The target is a PepSY domain-containing protein from Betaproteobacteria: MNVFAKLLCATLLVASNLAWANLTRDDAAAVAQRASGGRVLSVEKSESSSQPVWRVKVVTAAGEVRVIQVDVATGQVR

The starting antibody Fv, with heavy (HC) and light (LC) chains each numbered sequentially: VH: QVQLQESGPGLVKPSQTLSLTCSFSGFSFSSKLYRVGWIRQPSGKGLEWLAHISGRGGTSYNPSLKSRLTISKDTSKNQVSLKITSVTAADTAVYFCARIFIGFNEFDSWGQGTLVTVSS VL: DIQMTQSTSSLSASVGDRVTITCRASQSISDYLNWYQQKPGKAVKLLIYWASFLGSGVPSRFSGSGSGTDYTLTISSLQQEDFATYFCQQGDSSPLTFGQGTKLEIK

Predicted structure:
């Protein structure tokens, strides 16, 4: 597999992610609620990362406050 | 309620192209939270993920099969299709479509599956 | 590719037993581990996501645990309807991969 083919594949994957547009505040809240089963209290975006995250504060069914990080580009919970 | 249903040819001859369609309801395919994908299971064997597609057209393929696979969508019909070219007996399997949640890449809703047999 | 290994292909147990099914990843998957139940003639059902969270409508007798590379599905008191094949799956990275399955047979 040559370097051009590898670069082309990587470019297509990045373009596909960009065509998605980044997750919005409401998208991140929905991911975090679905992931935790809790209620969303706040959503903040991290400012200084090469892989930015939405920081979603939730209150769990047990009453504990947790922060769930949601990748801005992919939506994966970290 | 989320529902997915596979439709396929049942029988395909070797070297032909296998075409499958997934029709689904109960969720928005334009949502960024979900993908729809295909998984297959040969008789008595495990599950093999094949591909998935997002509502905005982003695709991902199992690299072991990528040269033979094409996944596509028709958002207005809530349909996702898979084509597998140059089929052999090794492609005989039950084919499932399923919804994938992006948070953990879990398949949270599955169709019933459709059997495809590749035989002369 | 991340290989998922379920070392036991078949397991026999009686109604009421506590059953454990294990799954090992070839590298750390950071709790992106999901469990599924497959019965003949029925759609596959998500049981556990993110190592330990119950899927929608899943009875509380099912639980998941583990971290890193080693994960366990537990059924605390086996019911007759739990006769099925159980698969683990990693969601950490593409390609998404499944364990080979563990068939649970009722004695």
């Amino acid at each position: 597999m040559n370097v051009f083919a590898k670069l082309l594949c990587a470019t297509l994957l990045v373009a596909s992610n960009l065509a998605w547009a980044n997750l919005t505040r409401d998208d991140a809240a929905a991911v975090a609620q679905r992931a935790s089963g809790g209620r969303v209290l706040s959503v903040e975006k991290s400012e200084s990362s090469s892989q930015p995250v939405w920081r979603v504060k939730v209150v769990t069914a047990a009453g504990e406050v947790r922060v769930i990080q949601v990748d801005v580009a992919t939506g994966q919970v970290r | 309620q989320v529902q997915l249903q596979e439709s396929g040819p049942g029988l395909v001859k070797p070297s032909q192209t296998l075409s499958l369609t997934c029709s689904f309801s109960g969720f928005s395919f334009s949502s960024k939270l979900y993908r729809v994908g295909w998984i297959r299971q040969p008789s008595g064997k495990g599950l093999e993920w094949l591909a998935h597609i997002s509502g905005r057209g982003g695709t991902s393929y199992n690299p072991s099969l990528k040269s033979r696979l094409t996944i596509s969508k028709d958002t207005s019909k809530n349909q996702v299709s898979l084509k597998i070219t140059s089929v052999t007996a090794a492609d005989t399997a039950v084919y499932f479509c399923a919804r994938i949640f992006i948070g953990f890449n879990e398949f949270d809703s599955w169709g019933q599956g459709t059997l495809v047999t590749v035989s002369s | 590719d991340i290989q998922m290994t379920q070392s036991t292909s078949s397991l026999s147990a009686s109604v009421g037993d506590r059953v454990t099914i294990t799954c090992r990843a070839s590298q750390s998957i950071s709790d992106y581990l999901n469990w599924y139940q497959q019965k003949p003639g029925k759609a596959v059902k998500l049981l556990i996501y993110w190592a330990s969270f119950l899927g929608s409508g899943v009875p509380s007798r099912f639980s998941g645990s583990g971290s890193g590379t080693d994960y366990t599905l537990t059924i605390s008191s086996l019911q007759q309807e739990d006769f099925a094949t159980y698969f683990c799956q990693q969601g950490d990275s593409s390609p998404l991969t499944f364990g080979q399955g563990t068939k649970l047979e009722i004695k």

All structures and binding effects here are computed, not measured.

Problem: Evaluate how HC Lys32Gly with HC Phe104Tyr affects the starting design, the first template.

Solution: The variant probably matches the template, which stays. HC Gly32 loses the salt bridge to target Asp27, but HC Arg56 forms one, perhaps compensating. HC Tyr104 rests against target Ala35 and Val77, as phenylalanine does.

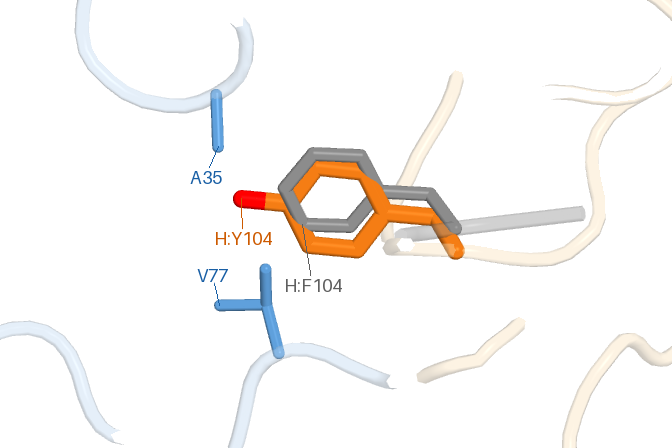
HC Phe104Tyr by target Ala35 and Val77, with the old side chain gray, the new orange and target residues blue. The close-ups each come from a single predicted structure, whose polar contacts are dashed; only those that persist from model to model count as bonds in the text.

Problem: Do HC Gly103Val, HC Asn105Leu and LC Trp50Thr make a better binder?

Solution: No, predicted binding is poorer, with no reliable pose. In the template, HC Gly103 hydrogen-bonds backbone to backbone with target Val77, which LC Trp50 also touches. Disturbing either could be responsible.

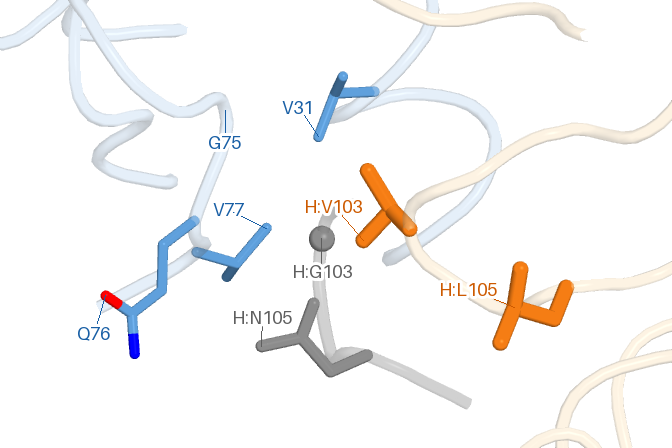
HC Gly103Val and Asn105Leu by target Gln76 and Val77.

Problem: Is binding up, down or flat after HC Phe101Trp, Gly103Asp and Asn105Val?

Solution: Far down in the prediction, and the pose is uncertain. Tryptophan may crowd target Val31 and Arg34, where HC Phe101 sits, or aspartate may disrupt the backbone pairing.

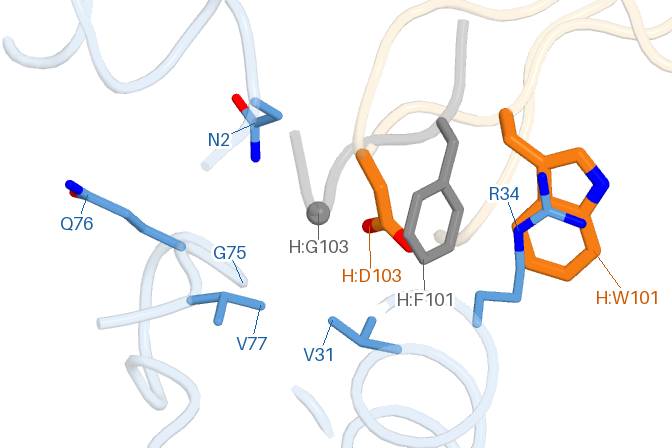
HC Gly103Asp and Phe101Trp by target Val31, Arg34 and Val77.

Problem: Evaluate HC Lys32Ile, Tyr34Leu and Ile102Leu together.

Solution: The variant probably underperforms the template and cannot be placed reliably. Isoleucine cannot reproduce HC Lys32's salt bridge to target Asp27, but glycine is tolerated there in the first variant, so the cause is unclear.

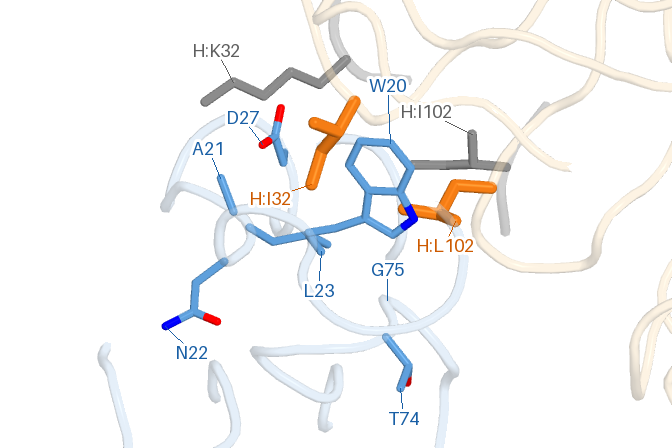
HC Lys32Ile and Ile102Leu by target Asp27 and Gly75.

Problem: Does LC Phe53Arg bind better than the template?

Solution: No, they are predicted to be on par, and the template stays. Phenylalanine only grazes target Ala35 and Ser36. Arginine hydrogen-bonds to the former's backbone and leans on the latter, without evident benefit.

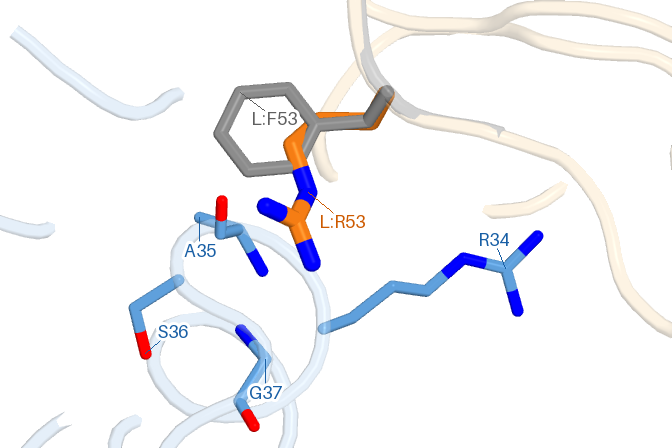
LC Phe53Arg by target Ala35 and Ser36, with the old binder overlaid on the new pose.

Problem: Up, down or flat after HC Phe101Tyr?

Solution: Predicted binding is far down, with no dependable pose. Only a hydroxyl is added, suggesting that the ring's seat against target Val31 and Arg34 tolerates little extra bulk or polarity.

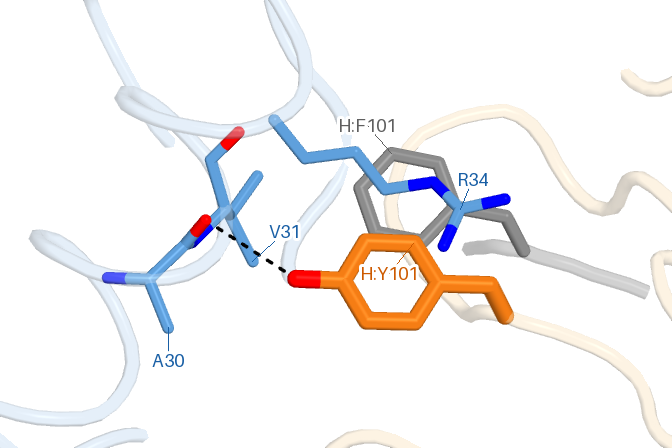
HC Phe101Tyr by target Ala30, Val31 and Arg34.

Problem: Evaluate LC Tyr49Asp against the template.

Solution: It probably underperforms. The framework tyrosine hydrogen-bonds to the backbone of target Arg34. Aspartate may be too short to replace that contact, though the pose is too uncertain to tell.

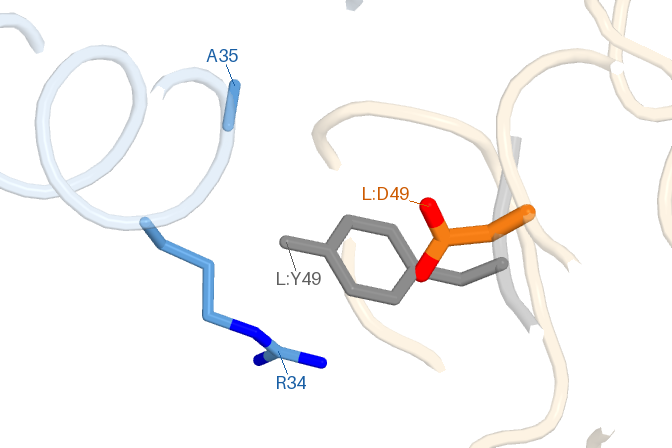
LC Tyr49Asp by target Arg34 and Ala35.

Problem: Do HC Leu33Trp, Arg56Met and Gly58Val make a better binder?

Solution: No, a far poorer one is predicted, without a trustworthy pose. HC Leu33 skims the target helix at Asp27, Ala30 and Val31, where tryptophan might clash, but no substitution is isolated.

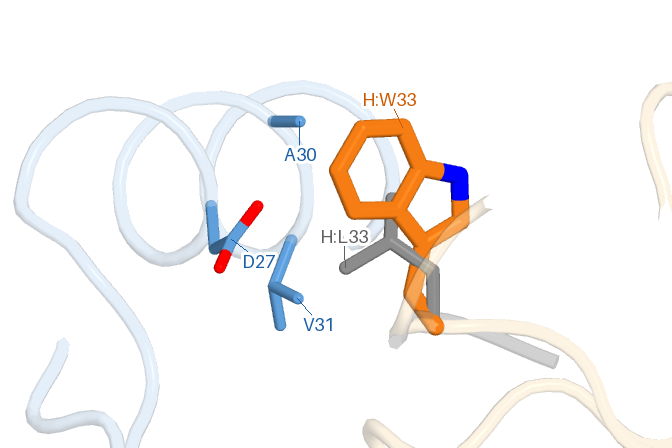
HC Leu33Trp by target Asp27, Ala30 and Val31.

Problem: Up, down or flat after HC Gly58Arg?

Solution: Up, by prediction, and this becomes the template. Glycine in CDR-H2 hardly reaches target Trp20, whereas arginine lies against it. A long, cationic side chain suits an aromatic ring, which may explain the gain. HC Phe101 also picks up target Ala35.

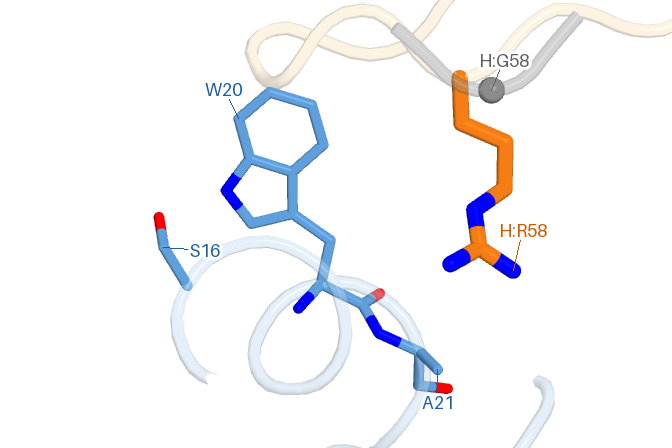
HC Gly58Arg by target Trp20.

Problem: Evaluate HC Ile102Val against the new template.

Solution: It probably outperforms the template and is carried forward. Valine, one carbon smaller, keeps the packing against target Gly75 but gives up target Val31. The contacts do not explain the gain.

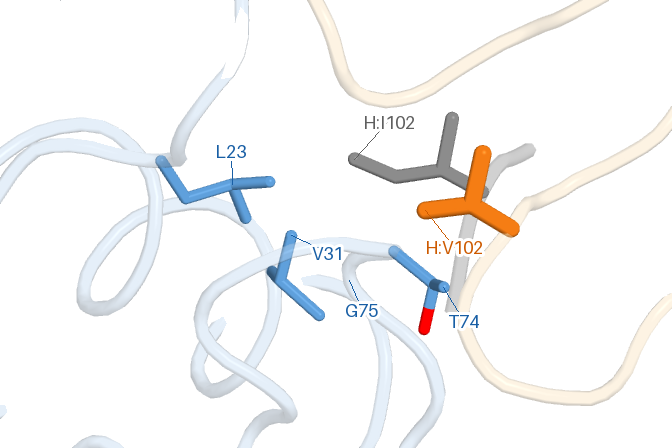
HC Ile102Val by target Val31 and Gly75.

Problem: Does HC Lys32Asn make a better binder?

Solution: No, they are on par in the prediction, so lysine stays. Asparagine loses the salt bridge to target Asp27 and shifts the backbone hydrogen bonds from target Ala19 and Asn22 to Trp20 and Ala21. HC Ser31 now hydrogen-bonds to target Asp27, possibly compensating.

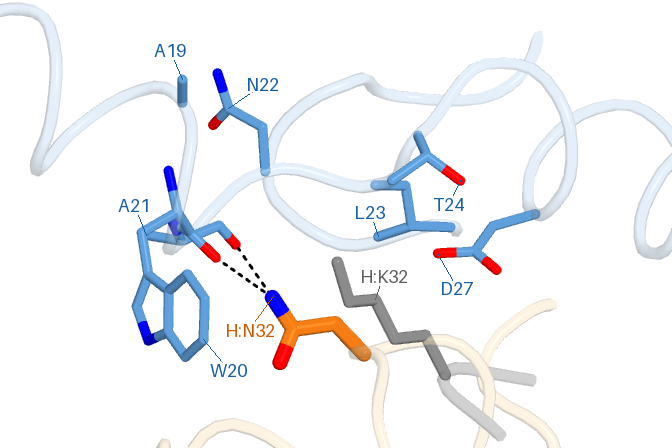
HC Lys32Asn by target Trp20, Ala21 and Asp27.

Problem: Up, down or flat after LC Asp92Tyr?

Solution: Computed binding is down. Both residues hydrogen-bond through their backbone to target Gln76, so the contacts leave the loss unexplained.

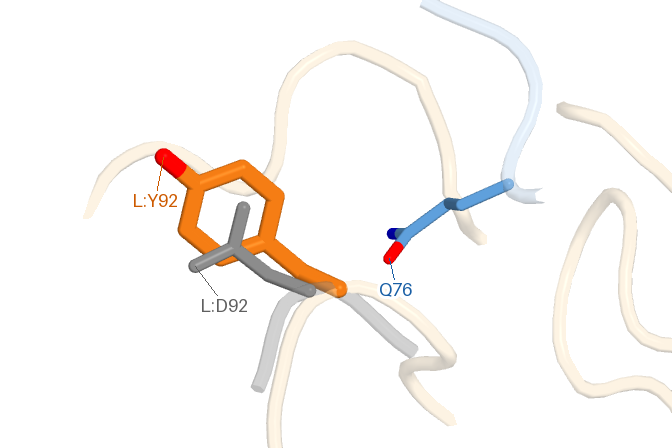
LC Asp92Tyr by target Gln76.

Problem: Evaluate HC Gly103Tyr against the template.

Solution: It probably underperforms by a wide margin, and no convincing pose emerges. Lacking a side chain, glycine likely lets CDR-H3 approach closely enough to pair with target Val77's backbone. The valine and aspartate variants fit that reading.

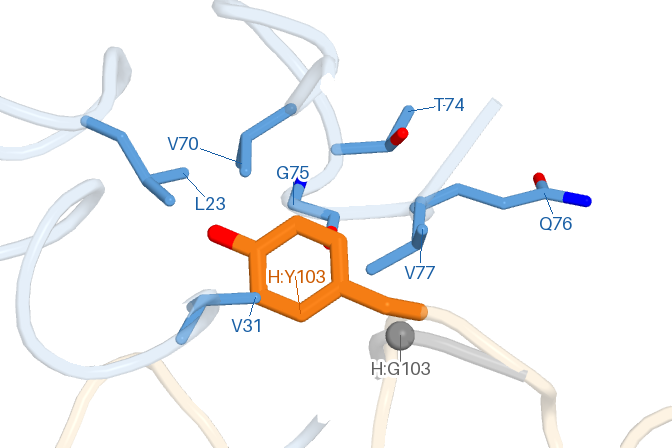
HC Gly103Tyr overlaid on the earlier pose, by target Val31, Gly75 and Val77.

Problem: Do HC Phe104Leu and LC Phe53Arg make a better binder?

Solution: Yes, predicted binding improves, and both join the template. HC Leu104 keeps target Ala35 but loses Val77 in this model. LC Arg53 replaces a glancing contact at target Arg66 with hydrogen bonds to the backbone of target Ala35 and Ser36, at a helix end that suits positive charge. Alone, it makes little difference to an earlier template, so the credit is unassigned.

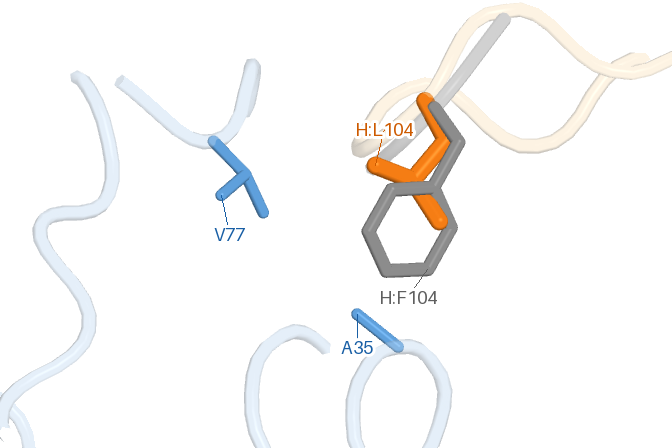
HC Phe104Leu by target Ala35 and Val77, with the old binder overlaid on the new pose.

Problem: Up, down or flat after HC Ser54Asn, HC Glu106Asp and LC Tyr49Glu?

Solution: Up, as modelled, and all three are kept. LC Glu49 turns a marginal contact into a salt bridge with target Arg34, HC Asp106 preserves another, and HC position 54 makes no lasting contact either way. Glutamate may reach where the shorter LC Asp49 cannot, though its effect is not isolated.

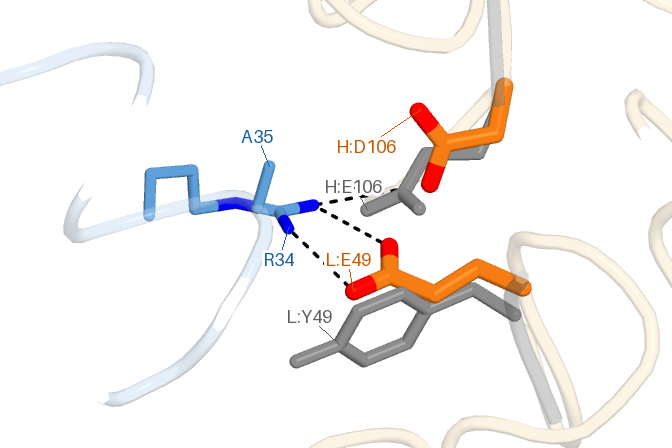
LC Tyr49Glu and HC Glu106Asp by target Arg34 and Ala35.

Problem: Evaluate HC Val102Ala with LC Arg53Lys.

Solution: The variant probably underperforms the template. Alanine only brushes target Gly75, and lysine loses the hydrogen bond to target Ala35's backbone. HC Lys32 also loses its salt bridge to target Asp27. Any of these could matter.

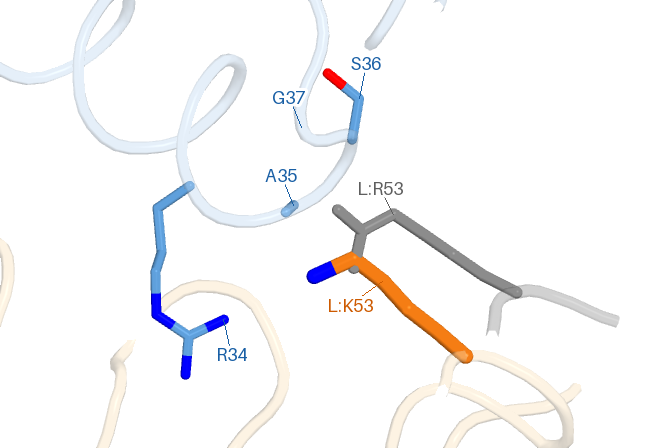
LC Arg53Lys by target Arg34 and Ala35.

Problem: Do HC Phe101Tyr, HC Val102Ile and LC Arg53Val make a better binder?

Solution: No, predicted binding is far poorer. HC Tyr101 adds hydrogen bonds to the backbone of target Val31 and Ala35, and HC Ile102 regains target Val31, while LC Val53 loses steady contact. Tyrosine is a likely contributor despite its new bonds, given its earlier result alone.

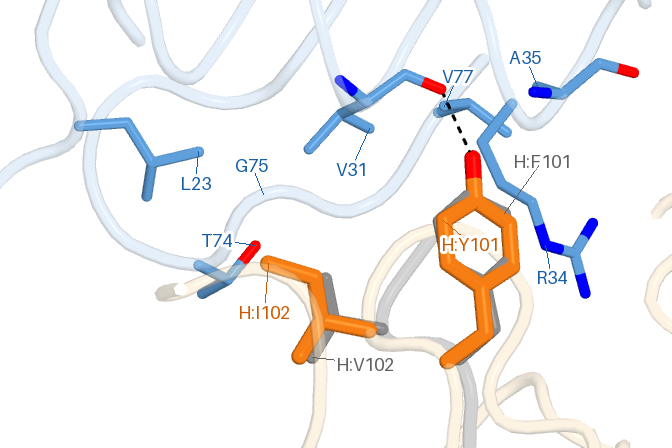
HC Phe101Tyr and Val102Ile by target Val31, Ala35 and Gly75.

The best design is predicted to bind far better than the start. It carries HC Ser54Asn, Gly58Arg, Ile102Val, Phe104Leu and Glu106Asp, with LC Tyr49Glu and Phe53Arg: VH: QVQLQESGPGLVKPSQTLSLTCSFSGFSFSSKLYRVGWIRQPSGKGLEWLAHINGRGRTSYNPSLKSRLTISKDTSKNQVSLKITSVTAADTAVYFCARIFVGLNDFDSWGQGTLVTVSS VL: DIQMTQSTSSLSASVGDRVTITCRASQSISDYLNWYQQKPGKAVKLLIEWASRLGSGVPSRFSGSGSGTDYTLTISSLQQEDFATYFCQQGDSSPLTFGQGTKLEIK

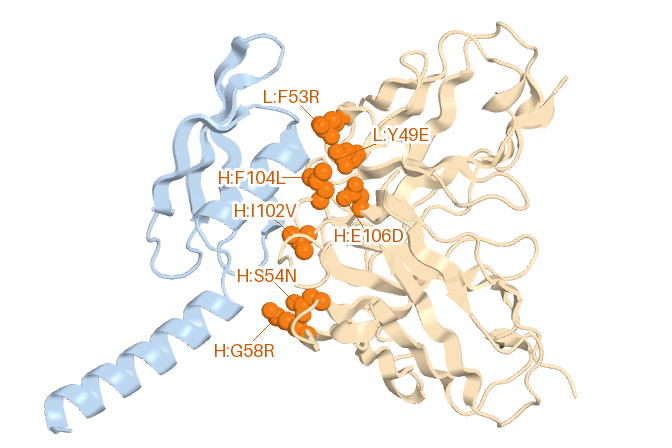
The final complex, with the target pale blue, the binder pale orange and substituted side chains as orange spheres.

The predictions favor a binder that grips the target's Val31 to Ala35 helix and its Gly75 to Val77 strand. That means phenylalanine at HC 101 against the helix, compact valine at HC 102 and glycine at HC 103 for backbone pairing. Hydrophobic HC Leu104 and aromatic LC Tyr32 and Trp50 cover target Val77 in the final model.

They also favor acids around target Arg34 (HC Asp106, HC Asp108 and LC Glu49) and LC Arg53 at target Ala35's backbone. Arginine helps at HC 58, although HC Arg56 and Lys32 are the residues against target Trp20 in the final model. HC 32 tolerates some change, apparently when another residue takes over target Asp27.

The clearest things to avoid are a side chain at HC 103, tyrosine at HC 101, aspartate at LC 49 and tyrosine at LC 92.